# Mutating a nanobody against a Thermococcaceae nucleotidyltransferase domain

The target is a polymerase beta nucleotidyltransferase domain-containing protein from Thermococcaceae: MEIEEKIRKALEGHHEIIFAYLHGSFLVTEGFMDIDIAVYVDDSVRDYLEYELSLAVELERMIGKDVDVRVLNDAPPAFRYRAIKGKVILDRDPEVRLNFIERTVWEYLDYEPLERRMREEFLSSIKRV

The starting binder is a 124-residue nanobody (VHH): QVQLVESGGGLVQPGGSLRLSCAASGFSFSSLSVAWFRQAPGKEREGVSWLRRKGGKQTYVDSVKDRFTISRHNANNTVYLQMNMLKPEDTAIYYCAATSSSASYLPEDDFSYWGQGTQVTVSS

Predicted complex (target, then binder):
């Protein structure tokens, strides 16, 4: 809660961020907390890799723990799908976010049927032995 | 713009060794998490070893633990996979991949940058 609020306040100062999710592992077994942040940014961000690394360093200095930042704008569909199942921690434009969710779910479902079929064929082959 | 080029693959006898190289250009490997993936004929591509961008933590799947070693050499911006005690089951195309995420174990979908792959064949 306190760490999440620090993150929210820091992200609020970044006007290029349209919305953001907190995702990934939070409390797995020993109370260890992974801090994974996914952001959707406006056109002012030109280099996503540099942006991800710079923001991660900024947040790590504030929090004293490892932070990963990933830009959603060009991320793979499977990653985007996992991210949007996380917690919304900033949302400046709900319409943009909802449209992003719809595109992500559509794109992920187009990939999942093929992947599921390939897995089923593999499992069937080892079952028959 | 990040480009990855693998090298060092080839034909080797069971029990032999190979060292794969992944050279990066366009960005420093010290700022990225790097992983090796492999794909055997007729199988899904699977992760083999991961090198975390921060701290350099190394992670391996059980099937290669104690036989494979991942390392980073910042001076030449290269990541290596030392493969010892090679088995026929290690035959595959090996891919180098990179990401800005720092988690110790990352699935294929988290990697944005990929090399073209290098063939490793373990056969007598």
């Amino acid at each position: 809660m306190e760490i999440e609020e620090k993150i929210r306040k820091a992200l609020e100062g970044h006007h290029e961020i349209i919305f953001a999710y907190l995702h990934g592992s939070f409390l797995v077994t020993e109370g260890f907390m992974d801090i994974d942040i996914a952001v959707y940014v406006d056109d002012s961000v030109r280099d996503y890799l540099e942006y991800e690394l710079s923001l991660a360093v900024e947040l790590e200095r504030m929090i004293g723990k490892d932070v990963d930042v990933r830009v959603l704008n060009d991320a793979p569909p499977a990653f985007r799908y996992r991210a949007i199942k996380g917690k919304v921690i900033l949302d400046r434009d709900p319409e943009v976010r909802l449209n992003f969710i719809e595109r992500t779910v559509w794109e992920y479902l187009d990939y999942e049927p093929l992947e599921r079929r390939m897995r089923e064929e593999f499992l069937s082959s080892i079952k028959r032995v | 713009q990040v480009q990855l080029v693998e090298s060092g693959g080839g034909l080797v006898q069971p029990g032999g060794s190979l060292r794969l190289s992944c050279a990066a250009s366009g960005f420093s490997f010290s700022s990225l998490s790097v992983a090796w993936f492999r794909q055997a004929p007729g199988k899904e591509r699977e992760g083999v070893s991961w090198l975390r961008r921060k701290g350099g933590k190394q992670t391996y799947v059980d099937s290669v633990k104690d036989r494979f070693t991942i390392s980073r050499h910042n001076a030449n911006n290269t990541v290596y996979l030392q493969m010892n005690m090679l088995k026929p089951e290690d035959t595959a195309i090996y891919y180098c991949a990179a990401t800005s995420s720092s988690a110790s174990y990352l699935p294929e979908d988290d990697f944005s940058y990929w090399g073209q792959g290098t063939q490793v064949t373990v056969s007598s």

The site combines a helix bearing target L49, E50, E52, L53 and E60, a loop and strand running from D66 to R70, and a patch around A78, F79 and R82. Much of it is acidic, with exposed hydrophobic side chains among the charges. The binder's CDR1 loop rests on the helix, CDR2 brings positive charges to target E60, D66 and D68, and CDR3 stretches from the helix across the strand to target R82.

Numbering is sequential along each chain and follows no antibody scheme. All structures and binding outcomes here come from a prediction model, not from measurement. Each mutant is built on, and compared with, the best design so far, called the baseline.

## 1. R52Y

Predicted binding is weaker with R52Y. In the starting design, this CDR2 arginine forms a salt bridge with target D66. Tyrosine is neutral and cannot replace that charge pairing, which may explain the decline. The model cannot place the mutant reliably, so the tyrosine's contacts are unknown, and R52 stays.

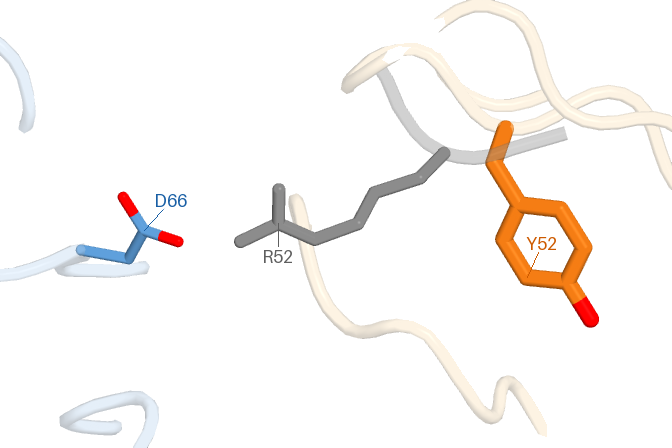
R52Y near target D66, with the old side chain in gray, the new one in orange and target residues in blue. Dashes in these pictures mark polar contacts in a single prediction; the discussion ignores those that don't recur across predictions.

## 2. P107R

P107R is predicted to be tolerated, with binding about the same. The CDR3 proline only grazes target R82, whereas arginine lies against it, bringing like charges together. Elsewhere, binder R52 loses its salt bridge to target D66, and binder R53 its hydrogen bond to the target V67 backbone. The added packing may offset these costs, but the baseline does not change.

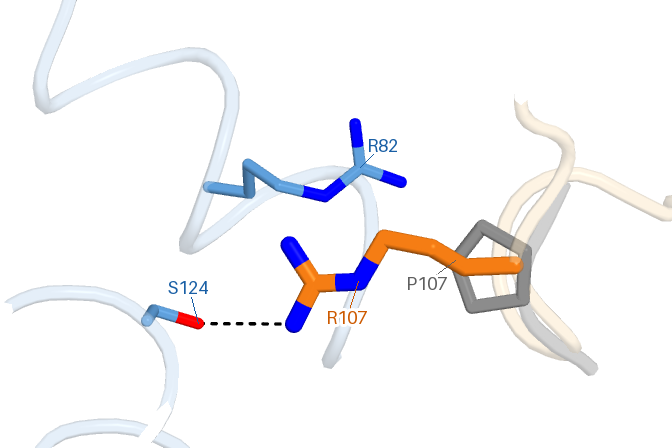
P107R with target R82 and S124.

## 3. S100F

The S100F mutant is far less likely to bind, by the model. This CDR3 serine hydrogen-bonds to target E52 and fits against E52 and L53. Phenylalanine removes the hydroxyl and adds a bulky ring where there is probably little room. No dependable bound arrangement emerges to confirm that reading, and the mutation is dropped.

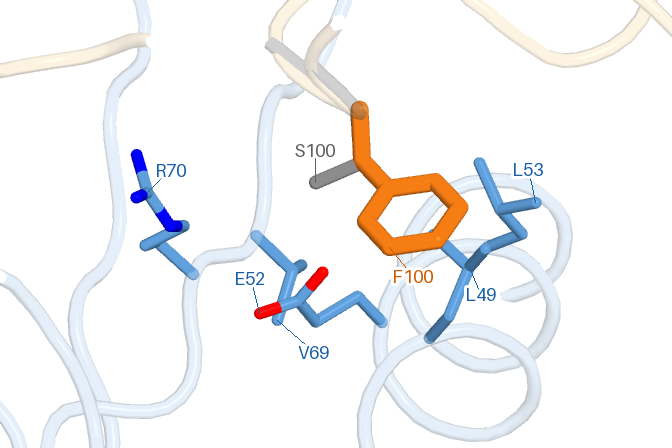
S100F laid onto the baseline's pose, with target L49, E52, L53, V69 and R70.

## 4. S100K

S100K is predicted to be severely damaging. A lysine near target E52 looks attractive on charge alone, yet the model finds no convincing placement for this mutant. Serine makes its hydrogen bond from close range, and a long side chain may simply not fit in the same space. The binder keeps S100.

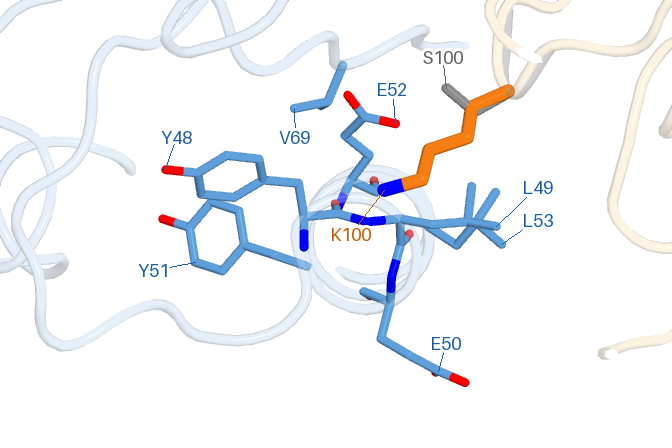
S100K laid onto the baseline's pose, with target Y48, L49, E50, Y51, E52, L53 and V69.

## 5. F27Y

With F27Y, predicted binding is essentially unchanged. The CDR1 phenylalanine rests on target L49, E50 and L53, and tyrosine keeps the leucine contacts while giving up E50. An aromatic ring over the leucines seems to serve equally well with or without a hydroxyl. The baseline retains F27.

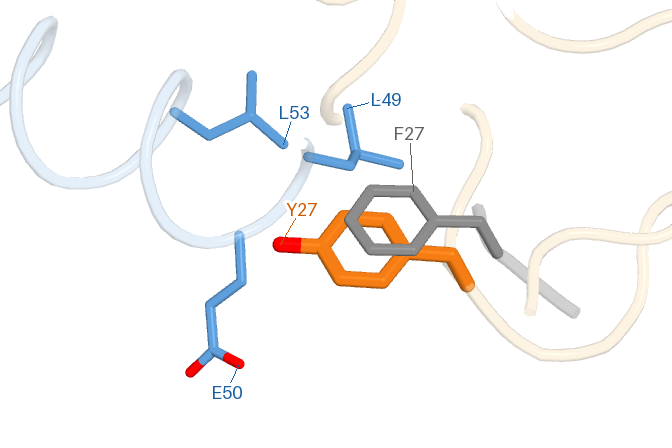
F27Y with target L49, E50 and L53.

## 6. S101R

The S101R mutant is about as likely to bind as the baseline, by the model. This CDR3 serine scarcely reaches target D68, while arginine presses against it and forms salt bridges with target D36 and D68. However, the new charge also sits near target R82, and binder R53 loses its links to target E60 and the V67 backbone. Gains and losses plausibly cancel, and the mutation is not kept.

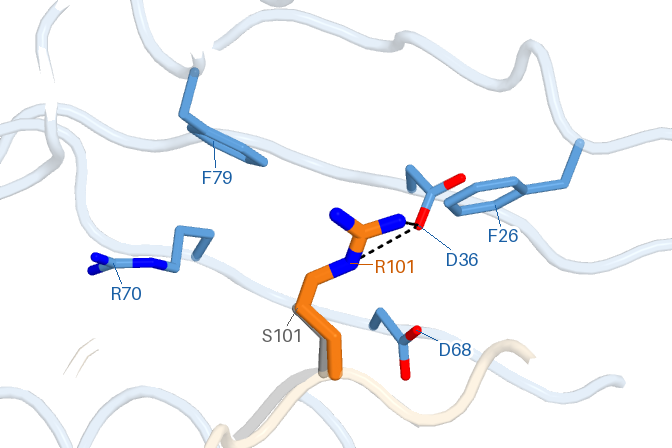
S101R with target F26, D36, D68, R70 and F79.

## 7. S101L

S101L is predicted to bind more tightly. Leucine turns the serine's marginal contact with target D68 into real packing. Binder R53 loses the same links as it does with S101R, so those losses do not separate the two mutants. A reasonable inference is that leucine fills the space without placing a positive charge near target R82. S101L enters the baseline.

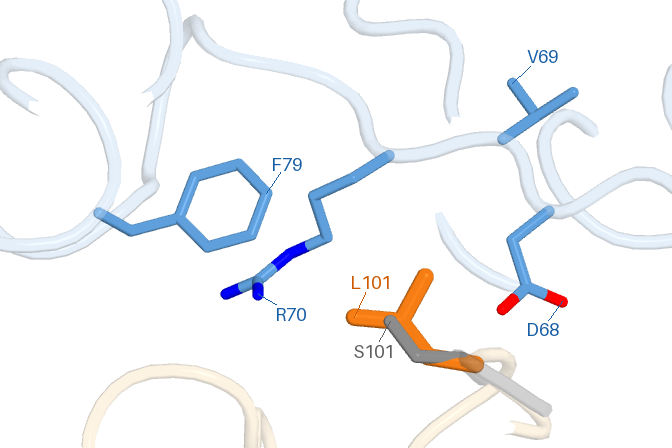
S101L with target D68, V69, R70 and F79.

## 8. S31R

Predicted binding is stronger with S31R. The CDR1 serine only brushes target L53, but arginine lies along that leucine and forms a salt bridge with target E50. Arginine has a hydrocarbon stem and a charged tip, which appears to suit a helix where a hydrophobic residue neighbors an acidic one. The baseline now carries S31R + S101L.

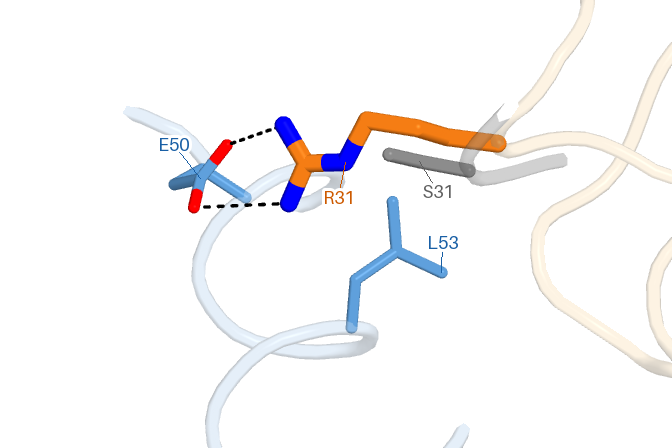
S31R with target E50 and L53.

## 9. R31V + R52K + R53V + K54N

Together, R31V + R52K + R53V + K54N make predicted binding far weaker. In the baseline, salt bridges join binder R31 to target E50, binder R52 to target D66, binder R53 to target D68, and binder K54 to target E60 and D66. Only position 52 stays positive in the mutant, which the model cannot dock with any certainty. Lost charge complementarity is the likely cause, though no single mutation can be blamed. The whole set is discarded.

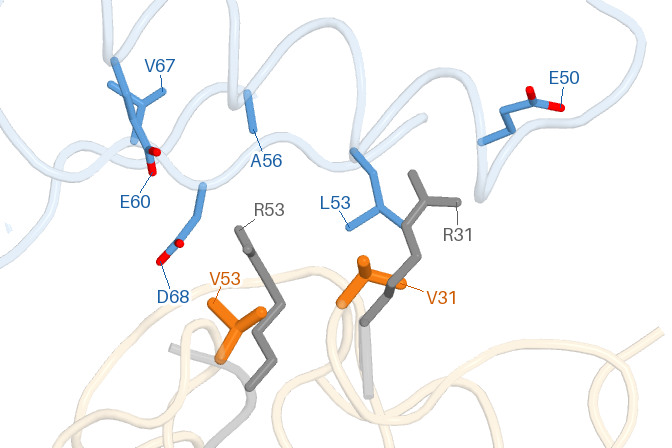
R53V and R31V with target E50, L53, A56, E60, V67 and D68.

## 10. R31Y

R31Y is predicted to bind more weakly. The salt bridge to target E50 disappears, and the tyrosine makes only glancing contact with target L53, much as the original serine does. Size alone therefore seems insufficient here, with charge and flexible reach the probable advantages of arginine. R31 remains.

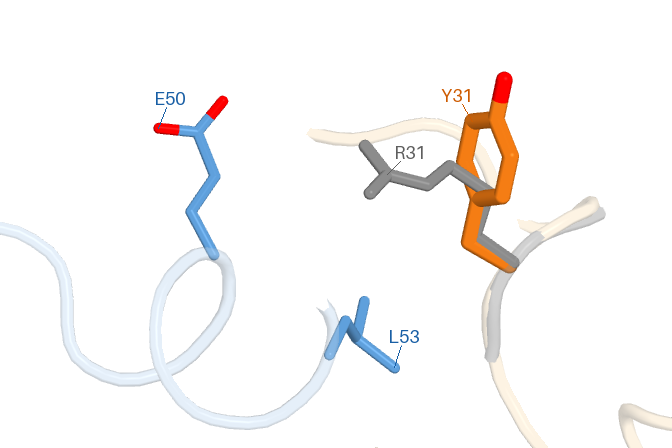
R31Y with target E50 and L53.

## 11. D110L

The model predicts D110L to be highly damaging. This CDR3 aspartate pairs with target R82, sits against target F79 and hydrogen-bonds through its backbone to target R70. Leucine preserves only the F79 contact. Binder K54 also loses its salt bridge to target D66, and binder D109 its packing on target A78. These wider losses suggest that the acidic residue helps position the binder as a whole. The mutation is rejected.

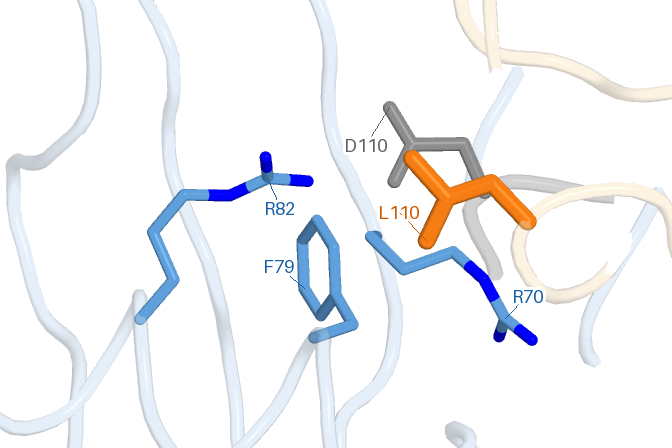
D110L with target R70, F79 and R82.

## 12. P107R

On the baseline carrying S31R + S101L, P107R is predicted to be advantageous. Arginine again replaces proline's faint contact with packing against target R82, despite their like charges. This time, binder A103 gains a backbone hydrogen bond to target D68, and binder D109 both packs against target F79 and hydrogen-bonds to its backbone.

The same mutation is neutral in the starting design, so its effect depends on the surrounding sequence, perhaps through how CDR3 settles. P107R is carried forward.

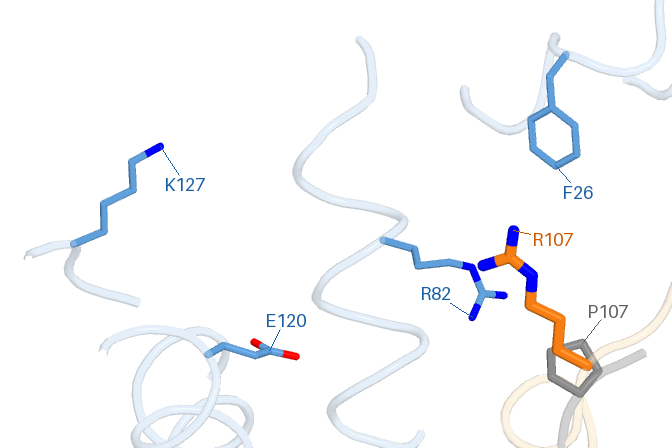
P107R with target F26, R82, E120 and K127.

## 13. S100D

S100D makes the nanobody far less likely to bind, by the model. Serine hydrogen-bonds to target E52 and touches target L53, whereas aspartate would put a negative charge beside that glutamate. Repulsion is plausible, although the mutant has no trustworthy modelled placement. Since aromatic, positive and negative replacements all fare badly, the broader inference is that this spot needs a small, neutral hydrogen-bonding residue. S100 stays.

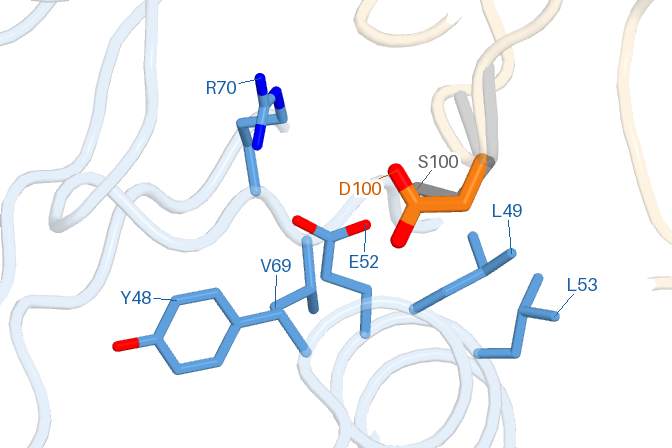
S100D laid onto the baseline's pose, with target Y48, L49, E52, L53, V69 and R70.

## 14. G55D + A103G + Y105T + D110E

The mutant G55D + A103G + Y105T + D110E is predicted to bind more tightly. Binder positions 55 in CDR2 and 105 in CDR3 make no lasting target contact before or after. G103 loses the backbone hydrogen bond that alanine makes to target D68, and binder L101 stops packing against target R70.

In this baseline, binder D110 holds only its salt bridge to target R82. The longer glutamate trades that for packing on target F79 and a backbone hydrogen bond to target R70. This may seat the loop better, but no mutant isolates it, so the credit belongs to the group. All four mutations join the baseline.

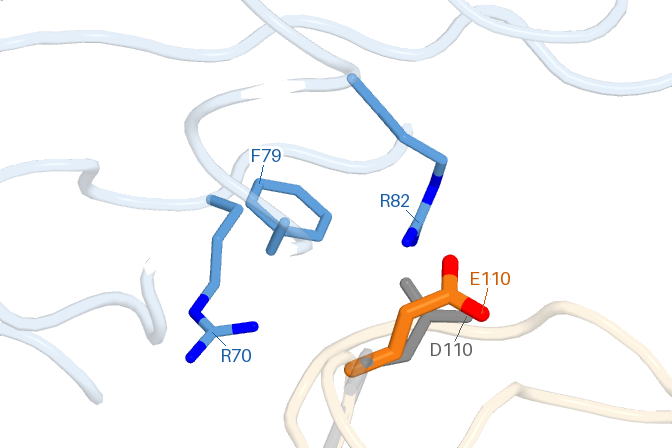
D110E with target R70, F79 and R82.

## 15. Q58T

Q58T leaves predicted binding about the same. Neither glutamine nor threonine at this CDR2 position engages the target consistently, so the exchange of polar side chains probably has little to disturb. It is not adopted.

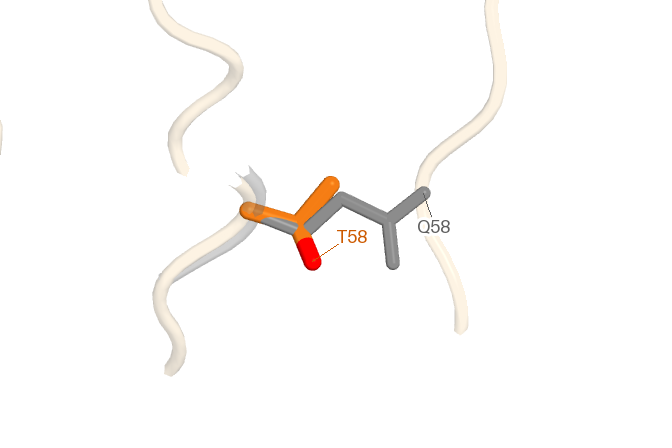
Q58T, with no target residue close enough to draw.

## 16. F29L

F29L is predicted to be tolerated, without a gain. Although it lies in CDR1 between the contacting residues F27 and R31, position 29 has no stable contact with the target in either form. Leucine may be hydrophobic enough to fill any role the ring has within the binder. The baseline keeps F29.

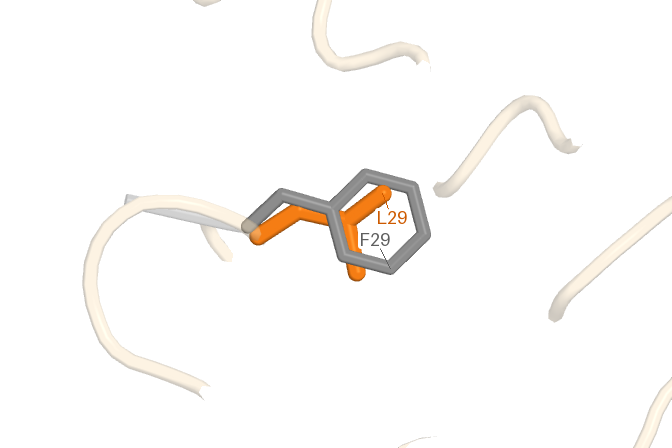
F29L, with no target residue near enough to show.

## 17. S28P

By the model, S28P is about as likely to bind as the baseline. Neither residue makes a persistent target contact. Proline restricts the backbone, but CDR1 apparently accommodates it here. The baseline is unchanged.

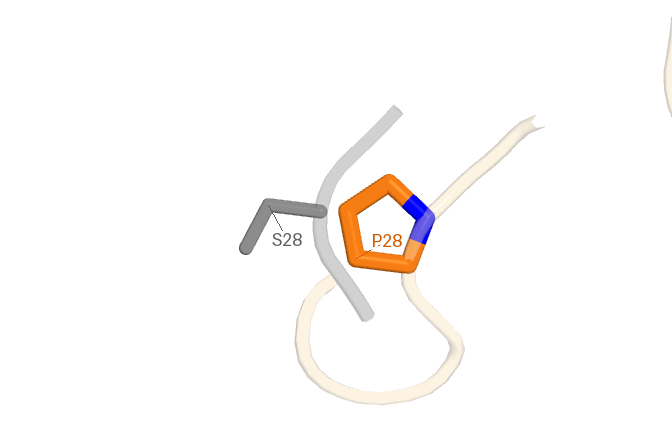
S28P, with no target residue within drawing range.

## 18. D109M

Predicted binding weakens with D109M. The CDR3 aspartate nestles against target P76, A78 and F79 and forms a salt bridge with target R82. Methionine contacts A78, F79 and R82 but cannot pair charges, and binder R107 loses its packing on R82. Binder E110 picks up a salt bridge to R82, and binder G103 gains a backbone hydrogen bond to target D68, yet these seem not to compensate. D109 is retained.

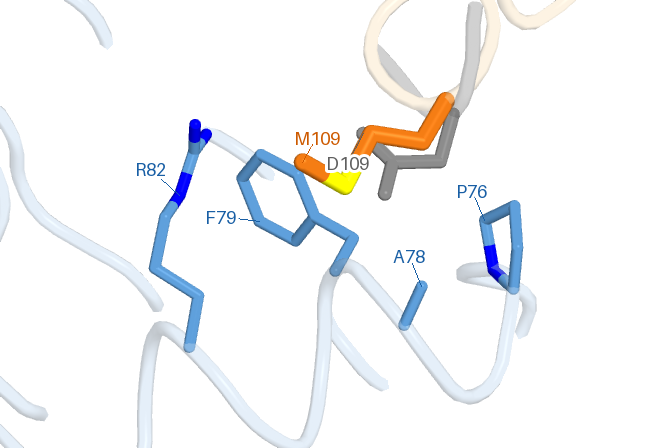
D109M with target P76, A78, F79 and R82.

## The final design and what the target wants

The best design overall is mutant 14, which carries S31R + G55D + S101L + A103G + Y105T + P107R + D110E. Its predicted binding is far stronger than that of the starting nanobody, and the model is confident in its interface.

Its sequence is: QVQLVESGGGLVQPGGSLRLSCAASGFSFSRLSVAWFRQAPGKEREGVSWLRRKDGKQTYVDSVKDRFTISRHNANNTVYLQMNMLKPEDTAIYYCAATSLSGSTLREDEFSYWGQGTQVTVSS

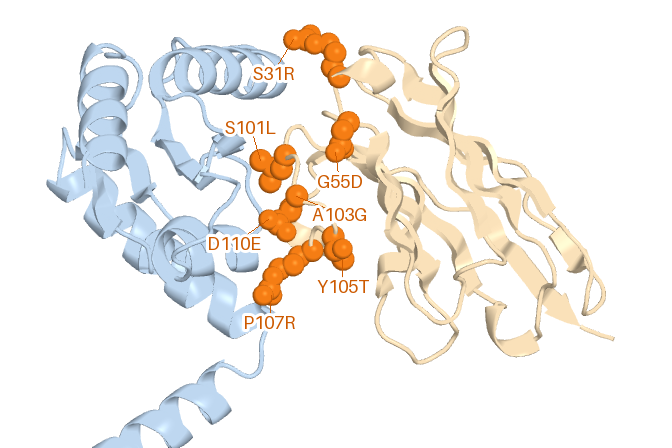
The final complex, with the target in pale blue, the binder in pale orange and side chains that differ from the start as orange spheres.

Along the target helix, the predictions favor hydrophobic cover for L49, supplied by binder F27, L32 and Y113, and an arginine at binder position 31 that reaches both target E50 and L53. They strongly favor serine at binder position 100, against target E52.

Around target E60, D66 and D68, they favor a positively charged CDR2. Binder R53 and K54 carry the final salt bridges. R52 has no steady contact in the final model, although replacing it with tyrosine weakens predicted binding at the start. On the target strand, binder L101 packs against D68, while binder S102 and S112 hydrogen-bond to D68 and R70, respectively.

Near target F79 and R82, the predictions favor acidic residues at binder positions 109 and 110, with arginine at 107 helping only in the later sequence context. They argue against hydrophobic replacements for those acids, bulky or charged residues at position 100, and stripping positive charge from CDR1 and CDR2. The mutations tried at the non-contacting binder positions 28, 29 and 58 make little predicted difference.